Interviewer: The target is Endonuclease III from unclassified Lentisphaerota, with this sequence: MTEALSKRLAKIYEELFKLYGRVECPLHHETPFQLLVATIISAQCTDLRVNKITAGLFKKYPDVQSMATSEPEDIETYIRSAGLFRAKARNLVNAARKIQNDFNGEVPQKMSELTSLPGIGRKTANVILGNAFDIPGFPVDTHVLRLSGRLGISTSRNPVHVEKTVTAAIAPQYWVNLSHLLIQHGRKVCKAGKPACQECPLRTICDYYRNRDRQC

The starting binder is: DFDYLGIELSDELVNRGGGEWLEVDMTVRPDEDEVEYGRAQFQFDADGDLVAIRDADQFNFIRDFLPDEEEMDRFSRWLSREIVRRYREYKRRQ

The predicted pose of the binder on its target:
Amino acid sequence: MTEALSKRLAKIYEELFKLYGRVECPLHHETPFQLLVATIISAQCTDLRVNKITAGLFKKYPDVQSMATSEPEDIETYIRSAGLFRAKARNLVNAARKIQNDFNGEVPQKMSELTSLPGIGRKTANVILGNAFDIPGFPVDTHVLRLSGRLGISTSRNPVHVEKTVTAAIAPQYWVNLSHLLIQHGRKVCKAGKPACQECPLRTICDYYRNRDRQC
Amino acid sequence: DFDYLGIELSDELVNRGGGEWLEVDMTVRPDEDEVEYGRAQFQFDADGDLVAIRDADQFNFIRDFLPDEEEMDRFSRWLSREIVRRYREYKRRQ
């Protein structure tokens, strides 16, 4: 069971890596705190807009201390072009204050500690761990869920179950990039609603594509 | 509003860590057999103001269904109002 899945995941990784390579974190940051900030802002916001916002924001508020001593209203003036900006501003200040007060001004590196911060859930914590700390994680969103189902990796719609299934079957050093590859492929080729299967290199191993061929 | 996308929101108010959290599921159906899904949590303070947003990037997939940043901005404002409205409805019933 797990050996067969391991072989499928290795092939999926290989084929998607040929297309996309190592997918870099799209959110500009110089520190783990800056990545945390960018990730909170990224909710309901494109990566391009986030990067434009944080360019100015990080000049004024580059670190935990500077943001922890600010007020939400000050942060709002820098992030107003982001969706949900009033809530995000409060979120950022409160997260910075908690890091300053409870973690000695350093972004924590444990899942339970990260998810204790305002605005940081499991997916976001995995993003921070993988991209700022090189601690392997497998972030799961709707793209990963869709592709895992279509490819025959997992029929579960529970992100935690899919995370556990994948991480049990492939070595940790591949987790972060596999998640990025699946998300990238899900947005560009294996789209919601109408997948571009004729452009997909995974056709020969894809349960979704093979089942459609049998009906044709 | 965004009815033309077939967006469904469902919510549950929970108390967690000394705060009130609105847990929200967003579902979009690109066709009859397919579901795009995200779950996020929204924390409210004692004054009823939204003060934290957890996992709301799970809703970012919606941009794949919107034509441009202007519509994304309009969606974000609509979502903010809808979250607050749903929370206040819970409080009104108490």
């Amino acid at each position: 069971m797990t050996e067969a899945l391991s072989k499928r995941l290795a092939k999926i990784y290989e084929e998607l890596f040929k297309l996309y390579g190592r997918v870099e974190c799209p959110l500009h940051h110089e520190t783990p705190f800056q990545l945390l900030v960018a990730t909170i802002i990224s909710a309901q916001c494109t990566d391009l807009r986030v990067n434009k916002i944080t360019a100015g924001l990080f000049k004024k508020y580059p670190d935990v201390q500077s943001m922890a001593t600010s007020e939400p209203e000050d942060i709002e003036t820098y992030i107003r072009s982001a969706g949900l900006f009033r809530a995000k501003a409060r979120n950022l200040v409160n997260a910075a204050r908690k890091i300053q007060n409870d973690f000695n001004g350093e972004v924590p590196q444990k899942m339970s500690e990260l998810t204790s911060l305002p605005g940081i859930g499991r997916k976001t914590a995995n993003v921070i761990l993988g991209n700022a700390f090189d601690i392997p994680g497998f972030p799961v969103d709707t793209h990963v869920l869709r592709l895992s189902g279509r490819l025959g990796i997992s029929t579960s719609r529970n992100p935690v179950h899919v995370e556990k299934t994948v991480t049990a079957a492939i070595a940790p050093q591949y987790w972060v990039n596999l998640s990025h590859l699946l998300i990238q492929h899900g947005r560009k080729v294996c789209k919601a609603g109408k997948p571009a299967c004729q452009e997909c290199p995974l056709r020969t191993i894809c349960d979704y594509y093979r089942n459609r061929d049998r009906q044709c | 509003d965004f009815d033309y996308l077939g967006i469904e929101l469902s919510d549950e108010l929970v108390n967690r860590g000394g705060g009130e959290w609105l847990e929200v599921d967003m579902t979009v159906r690109p066709d009859e057999d397919e579901v795009e899904y995200g779950r996020a949590q929204f924390q409210f303070d004692a004054d009823g103001d939204l003060v934290a947003i957890r996992d709301a990037d799970q809703f970012n997939f919606i941009r794949d269904f919107l034509p441009d940043e202007e519509e994304m901005d309009r969606f974000s404002r609509w979502l903010s109002r809808e979250i607050v409205r749903r929370y206040r409805e819970y409080k009104r019933r108490q």

Designer: All the structures and binding outcomes we discuss are computed, not measured.

Interviewer: Should replacing the binder's Val51 with Tyr make it bind worse than the starting design?

Designer: No, it is predicted to bind better. Val51, on the fourth strand, rests against the target's Arg90. Tyrosine keeps that contact and adds a hydrogen bond to the target's Asn94, although the binder's Leu50 loses touch with the target's Ala87. A polar group may suit this polar patch better than valine does. This variant becomes the parent, the design we build on.

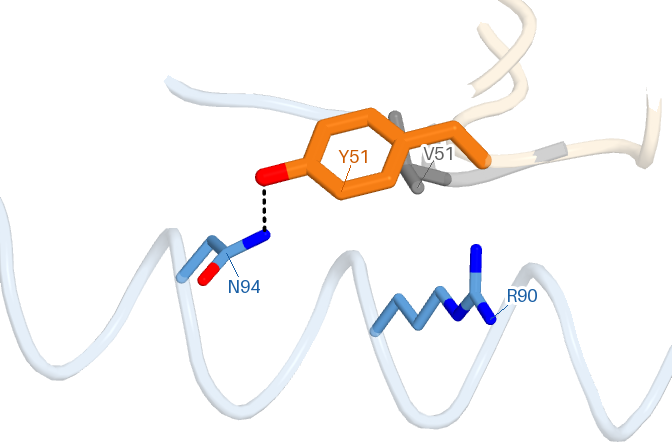
Val51 to Tyr beside the target's Arg90 and Asn94, with the old side chain gray, the new one orange and target residues blue. The close-ups each come from a single predicted structure, whose polar contacts are dashed; a bond that most other predictions lack is treated as absent in the text.

Interviewer: How do Glu36 to His, Asp57 to Phe and Gln58 to His together change binding?

Designer: They erode predicted binding severely, so the parent stays. In the parent, Glu36 on the third strand pairs with the target's Arg146 and hydrogen-bonds to its Thr142. On the first helix, Asp57 pairs with the target's Lys123, and Gln58 bonds to its Val140 backbone. The variant has no reliable placement on the target, and no single replacement can be blamed.

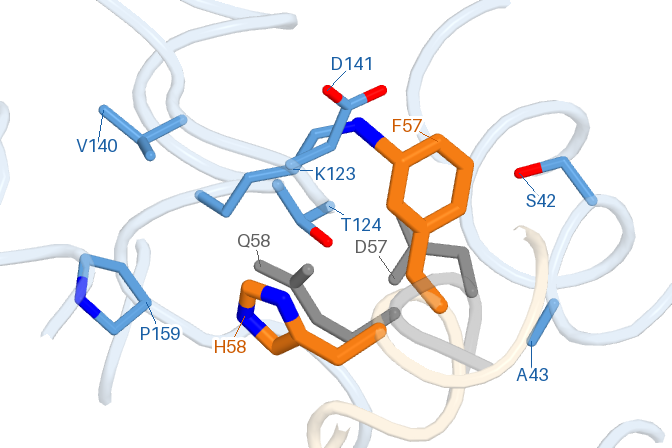
Asp57 to Phe and Gln58 to His, with target residues including Ala43, Lys123, Val140 and Asp141.

Interviewer: True or false: Ile53 to Met would favor binding.

Designer: False; predicted binding is essentially unaffected. Ile53, on the fourth strand, lies against the target's Leu84 and Lys88, with a backbone hydrogen bond to its Asn91. Methionine keeps these and reaches the target's Ala87, but a backbone bond to its Gly119 disappears. Either hydrophobic side chain seems adequate, and isoleucine stays.

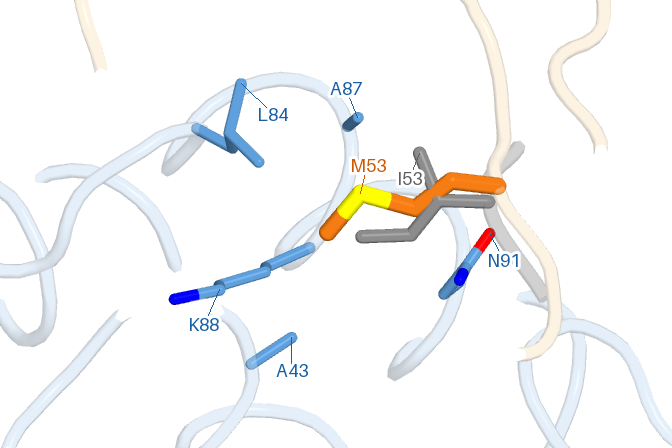
Ile53 to Met among the target's Leu84, Ala87, Lys88 and Asn91.

Interviewer: Suppose Glu36 to Asp, Asn60 to Gln and Asp73 to Lys were present. Would the binder be poorer?

Designer: Yes, far poorer in the prediction, so none is kept. The variant finds no dependable pose, which leaves only inference. A shorter acid at 36 might struggle to reach the target's Arg146. A longer amide at 60, on the first helix, might disturb asparagine's bonds to the target's Ser42 and Gln44 backbone. Lysine at 73, on the second helix, removes the acid that pairs with the target's Arg49.

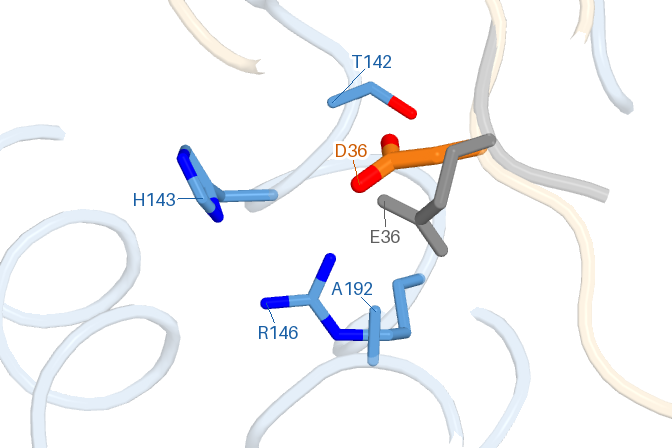
Glu36 to Asp, laid onto the parent's pose, near the target's Thr142, His143, Arg146 and Ala192.

Interviewer: Is Tyr51 to Asn an improvement over the parent?

Designer: No, it is predicted to be on par. Asparagine only grazes the target's Arg90 and Asn94, giving up tyrosine's packing and hydrogen bond, while the binder's Leu50 regains the target's Ala87. So neither the ring nor that bond appears essential. Tyrosine stays.

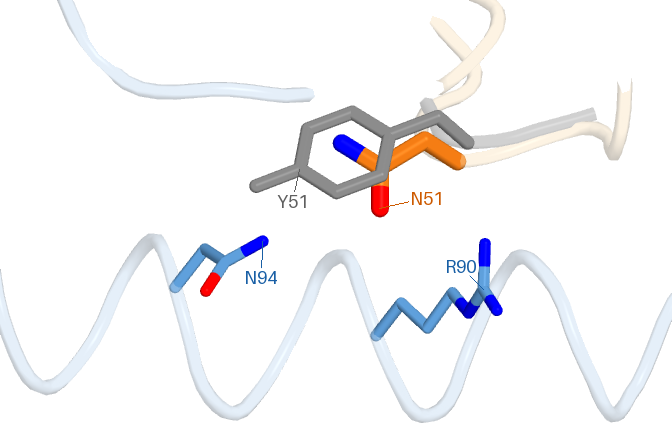
Tyr51 to Asn beside the target's Arg90 and Asn94.

Interviewer: What is the binding consequence of Ser80 to Glu?

Designer: Enhanced binding, as modelled. Ser80, on the second helix, hardly reaches the target's Leu84, whereas glutamate lies against it. The binder's Leu50 also recovers its contact with the target's Ala87. No new salt bridge appears, so the benefit may come from the longer side chain covering the leucine. This is the new parent.

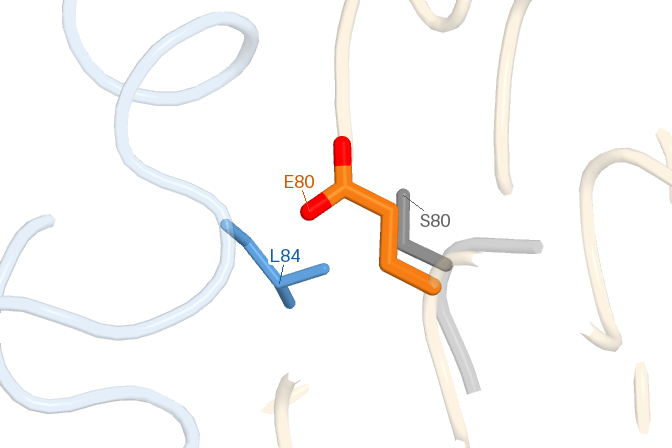
Ser80 to Glu next to the target's Leu84.

Interviewer: With Glu80 in place, should Ile53 to Met bind worse than the parent?

Designer: No, the prediction is about the same. Methionine again adds the target's Ala87 to the contacts with Leu84, Lys88 and Asn91. Touching more of this patch brings no evident benefit, so we keep isoleucine.

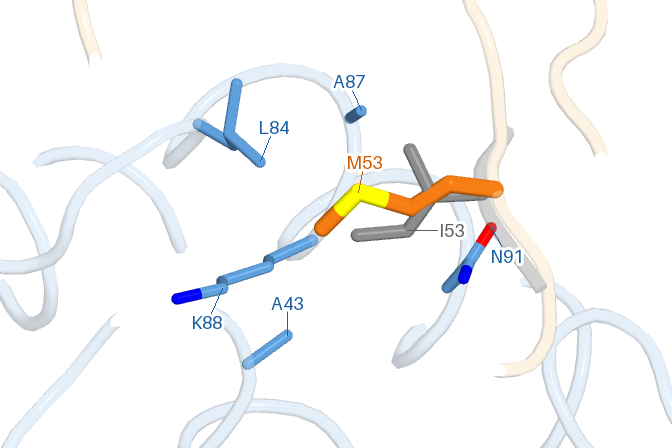
Ile53 to Met with the target's Leu84, Ala87, Lys88 and Asn91.

Interviewer: What do Ala52 to Ser, Arg63 to Ile and Met72 to Leu do to binding?

Designer: Together they boost predicted binding. On the fourth strand, serine hydrogen-bonds to the target's Asn91, which alanine only brushes. On the first helix, Arg63 sits near the target's Arg187, positive facing positive; isoleucine removes that likely repulsion and settles against the target's Thr46. On the second helix, leucine keeps methionine's contact with the target's Gln44 and adds Cys45. This variant cannot apportion the credit, and all three enter the parent.

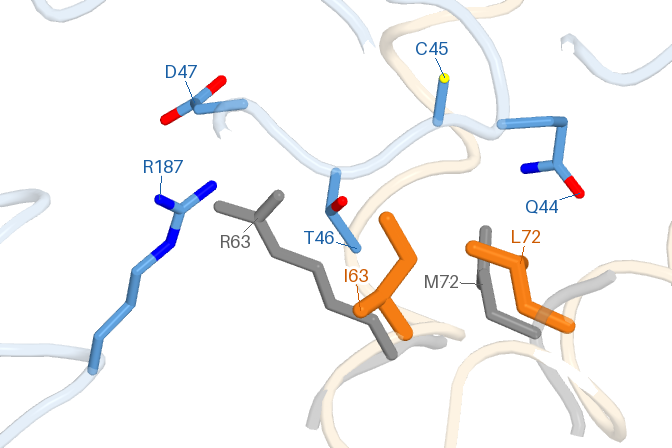
Arg63 to Ile and Met72 to Leu, with target residues including Gln44, Cys45, Thr46 and Arg187.

Interviewer: True or false: combining Glu34 to Ala, Phe59 to Tyr and Phe61 to Arg would favor binding.

Designer: False; it is predicted to disfavor binding strongly, and the parent stands. Alanine removes the salt bridge from loop residue Glu34 to the target's Arg150. On the first helix, Tyr59 preserves the backbone bond to the target's Gln44. Arg61 still touches the target's Thr142 and bonds to its His143, but brings positive charge near its Arg187. The binder's Pro30 also leaves the target's Ala192 and Gly193. Losing an acid and adding a base plausibly suits this arginine-rich region badly.

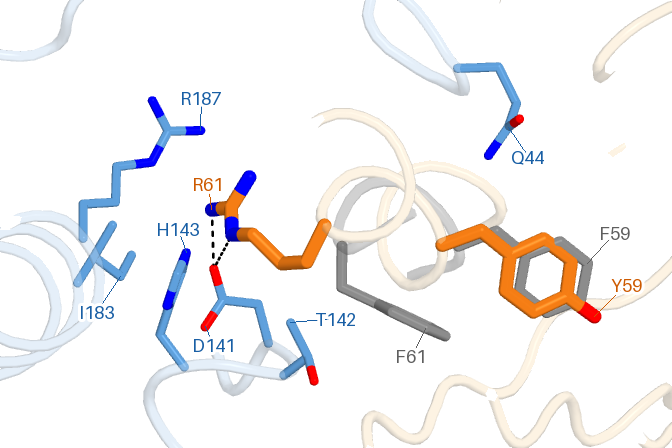
Phe61 to Arg and Phe59 to Tyr, with target residues including Gln44, Thr142, His143 and Arg187.

Interviewer: Would Arg54 to Gly, Asp55 to Ala and Asp73 to Lys make a poorer binder?

Designer: Yes, a much poorer one by prediction, so we drop them. Arg54, on the fourth strand, has only faint contacts to lose, though glycine could loosen the strand. Alanine removes loop residue Asp55's hydrogen bond to the target's Gly121 backbone. Lys73 trades the salt bridge with the target's Arg49 for contacts with its Arg80 backbone and Ser81. The binder's Tyr37 also loses its backbone bond to the target's Thr142. Which replacement matters most is unresolved.

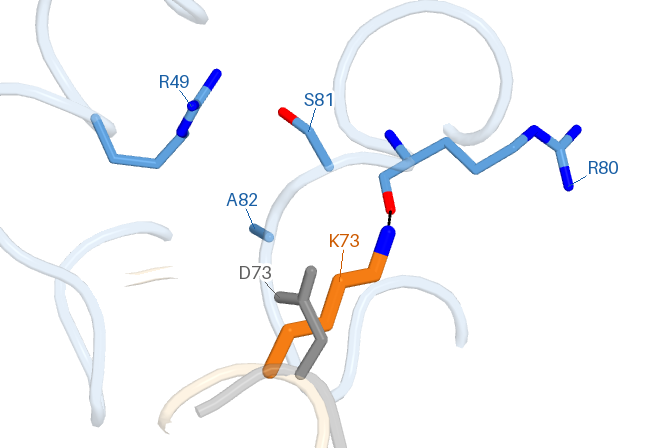
Asp73 to Lys near the target's Arg49, Arg80, Ser81 and Ala82.

Interviewer: Does Ile63 to Phe improve on the parent?

Designer: No, it is computed to be level. The ring extends the contact from the target's Thr46 to its Gln44 and Cys45, but the binder's Glu69 loses its hold on Thr46. Gains and losses may cancel, and isoleucine remains.

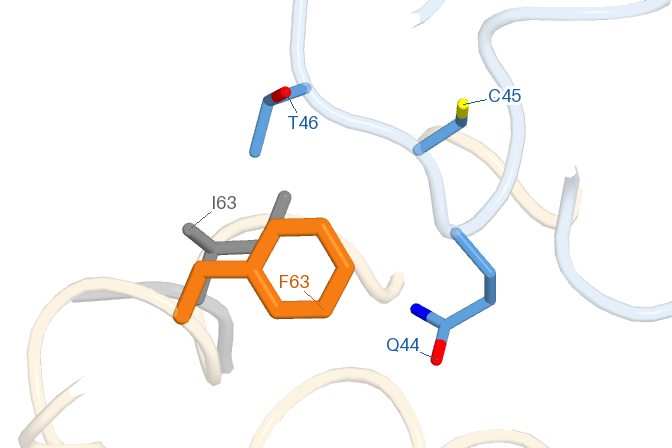
Ile63 to Phe beside the target's Gln44, Cys45 and Thr46.

Interviewer: Summarise the effect of Asp57 to Leu, Phe59 to Thr and Asn60 to Met.

Designer: Greatly reduced predicted binding, with no trustworthy pose, so the parent is unchanged. In the parent, this stretch of the first helix pairs with the target's Lys123 and hydrogen-bonds to its Ser42 and Gln44. Leucine and methionine cannot supply the same polar interactions, and threonine may weaken the helix, but these possibilities cannot be separated.

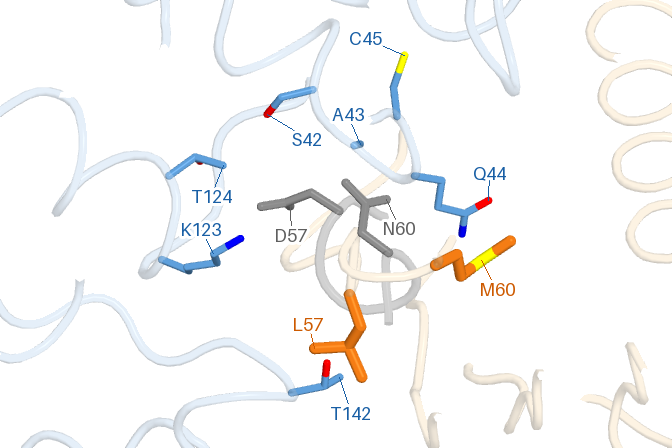
Asn60 to Met and Asp57 to Leu, with target residues including Ser42, Ala43, Gln44 and Lys123.

Interviewer: Should Ala56 to Trp bind worse than the parent?

Designer: Yes, far worse in the model. Ala56, on the first helix, just skims the target's Ala43 and Gln44. Tryptophan presses against both and against its Leu84, yet the binder loses the bonds from Tyr37 to the target's Thr142 and from Asp55 to its Gly121. The bulky ring probably shifts the binder out of position. Alanine stays.

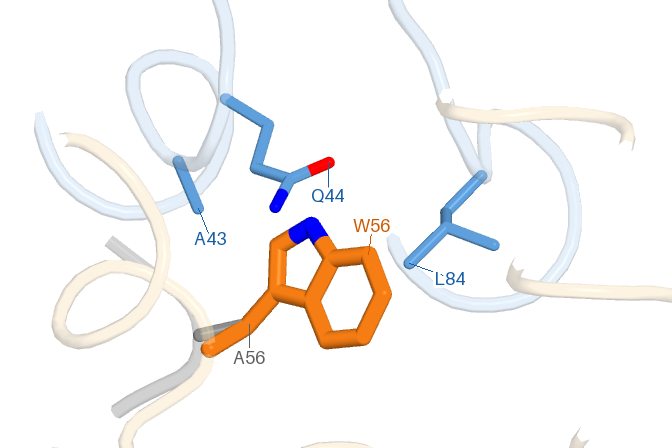
Ala56 to Trp among the target's Ala43, Gln44 and Leu84.

Interviewer: Briefly, how does Asp73 to Glu change binding?

Designer: It leaves predicted binding much as it is. The longer acid keeps the salt bridge to the target's Arg49, so either length seems to serve. The binder's Asp55 and Gln58 lose some contact with the target, at no evident cost. We retain aspartate.

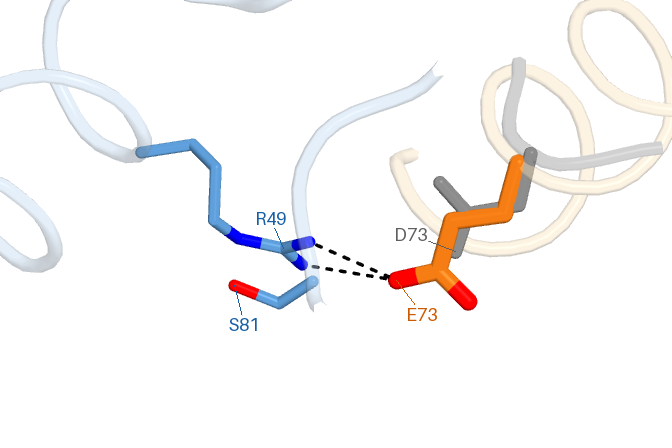
Asp73 to Glu near the target's Arg49 and Ser81.

Interviewer: True or false: Asp57 to Ala would favor binding.

Designer: False; the model shows little change, and aspartate stays. Alanine still touches the target's Ala43 but gives up the salt bridge to its Lys123, which therefore looks dispensable. The earlier losses involving phenylalanine or leucine here may reflect their bulk or the accompanying replacements.

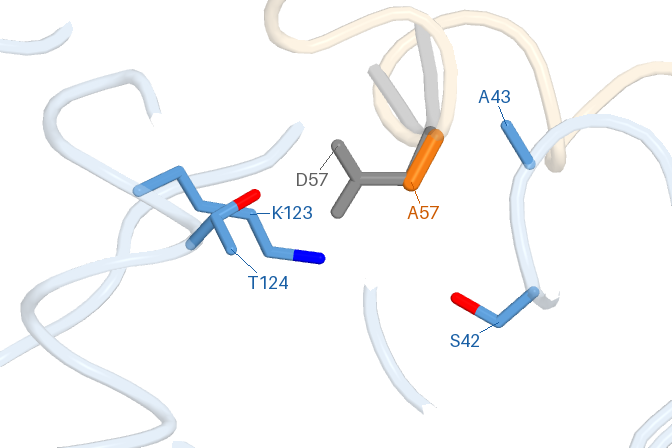
Asp57 to Ala with the target's Ser42, Ala43, Lys123 and Thr124.

Interviewer: Suppose we had Arg54 to Lys, Asn60 to Ser and Asp73 to Arg. Would the binder be poorer?

Designer: No, it is expected to be about as good, and the parent stays. Lys54 bonds to the target's Thr115 backbone and meets its Ile120 and Gly121. Ser60 keeps the bond to the target's Gln44 but loses Ser42. Arg73 touches the target's Ser81 and faces its Arg49 with the same charge, while the binder's Glu36 and Tyr37 lose their bonds to the target's Thr142. Gains may mask losses, but a positive residue at 73 is tolerable in this combination.

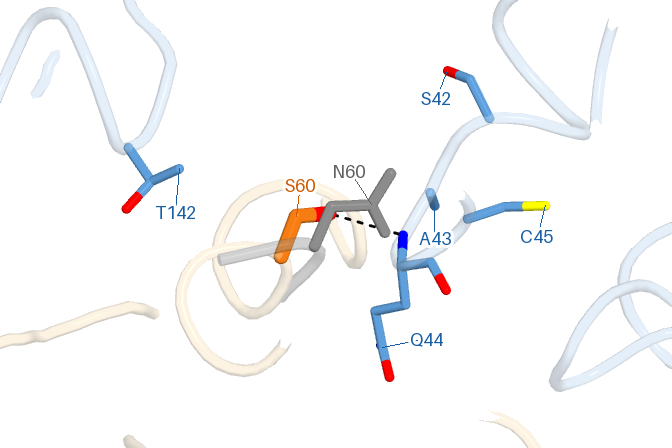
Asn60 to Ser, with target residues including Ser42, Ala43, Gln44 and Cys45.

Interviewer: Is Phe61 to Thr an improvement?

Designer: No, it is a predicted step backward, so phenylalanine stays. Threonine still touches the target's Thr142, but the binder's Pro30, Tyr37 and Asp55 lose contacts with the target's Ala192, Thr142 and Gly121, respectively. The ring may help seat the surrounding interface, though similar losses occur in variants that hold level.

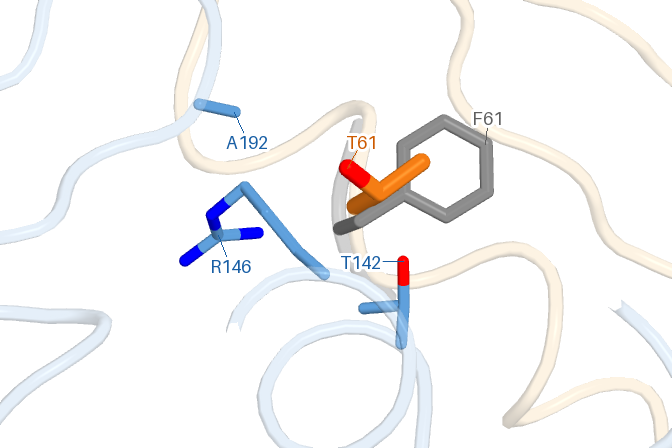
Phe61 to Thr near the target's Thr142, Arg146 and Ala192.

Interviewer: What is the consequence of returning Leu72 to Met?

Designer: Essentially unaltered predicted binding, and leucine stays. Methionine keeps the contact with the target's Gln44 and loses Cys45. This suggests that the earlier joint gain owes more to Ser52, Ile63 or both.

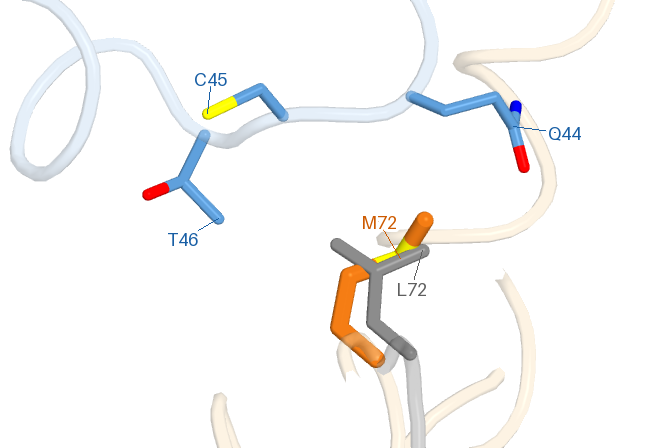
Leu72 to Met beside the target's Gln44, Cys45 and Thr46.

Interviewer: Which design is best overall?

Designer: The one carrying Val51 to Tyr, Ala52 to Ser, Arg63 to Ile, Met72 to Leu and Ser80 to Glu. It is predicted to bind far better than the start, with a confidently modelled interface. Its sequence is: DFDYLGIELSDELVNRGGGEWLEVDMTVRPDEDEVEYGRAQFQFDADGDLYSIRDADQFNFIIDFLPDEEELDRFSRWLEREIVRRYREYKRRQ

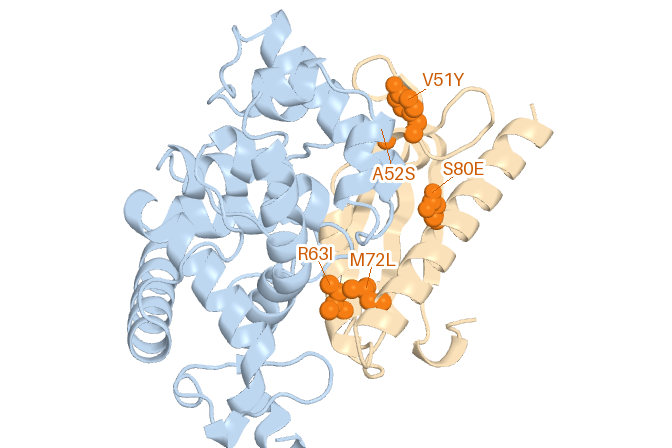
The whole final complex, with the target pale blue, the binder pale orange and side chains that differ from the start as orange spheres.

Interviewer: What does this target want from a binder?

Designer: The predictions favor tyrosine or asparagine at binder position 51, a hydrophobic residue at 53, and glutamate at 80 against the target's Leu84. They favor serine at 52 together with a hydrophobic residue at 63, and phenylalanine at 61. Around the target's Gln44, they support a small residue at 56, a compact polar one at 60, and leucine or methionine at 72.

Glu34 and Glu36, facing the target's Arg150 and Arg146, and Asp55, at its Gly121, look worth keeping, although they change only in combinations. The acids at 57 and 73 appear more negotiable. The predictions argue against bulk at 56 and threonine at 61 and, less certainly, against large side chains at 57 or 60 and positive charge near the target's Arg187.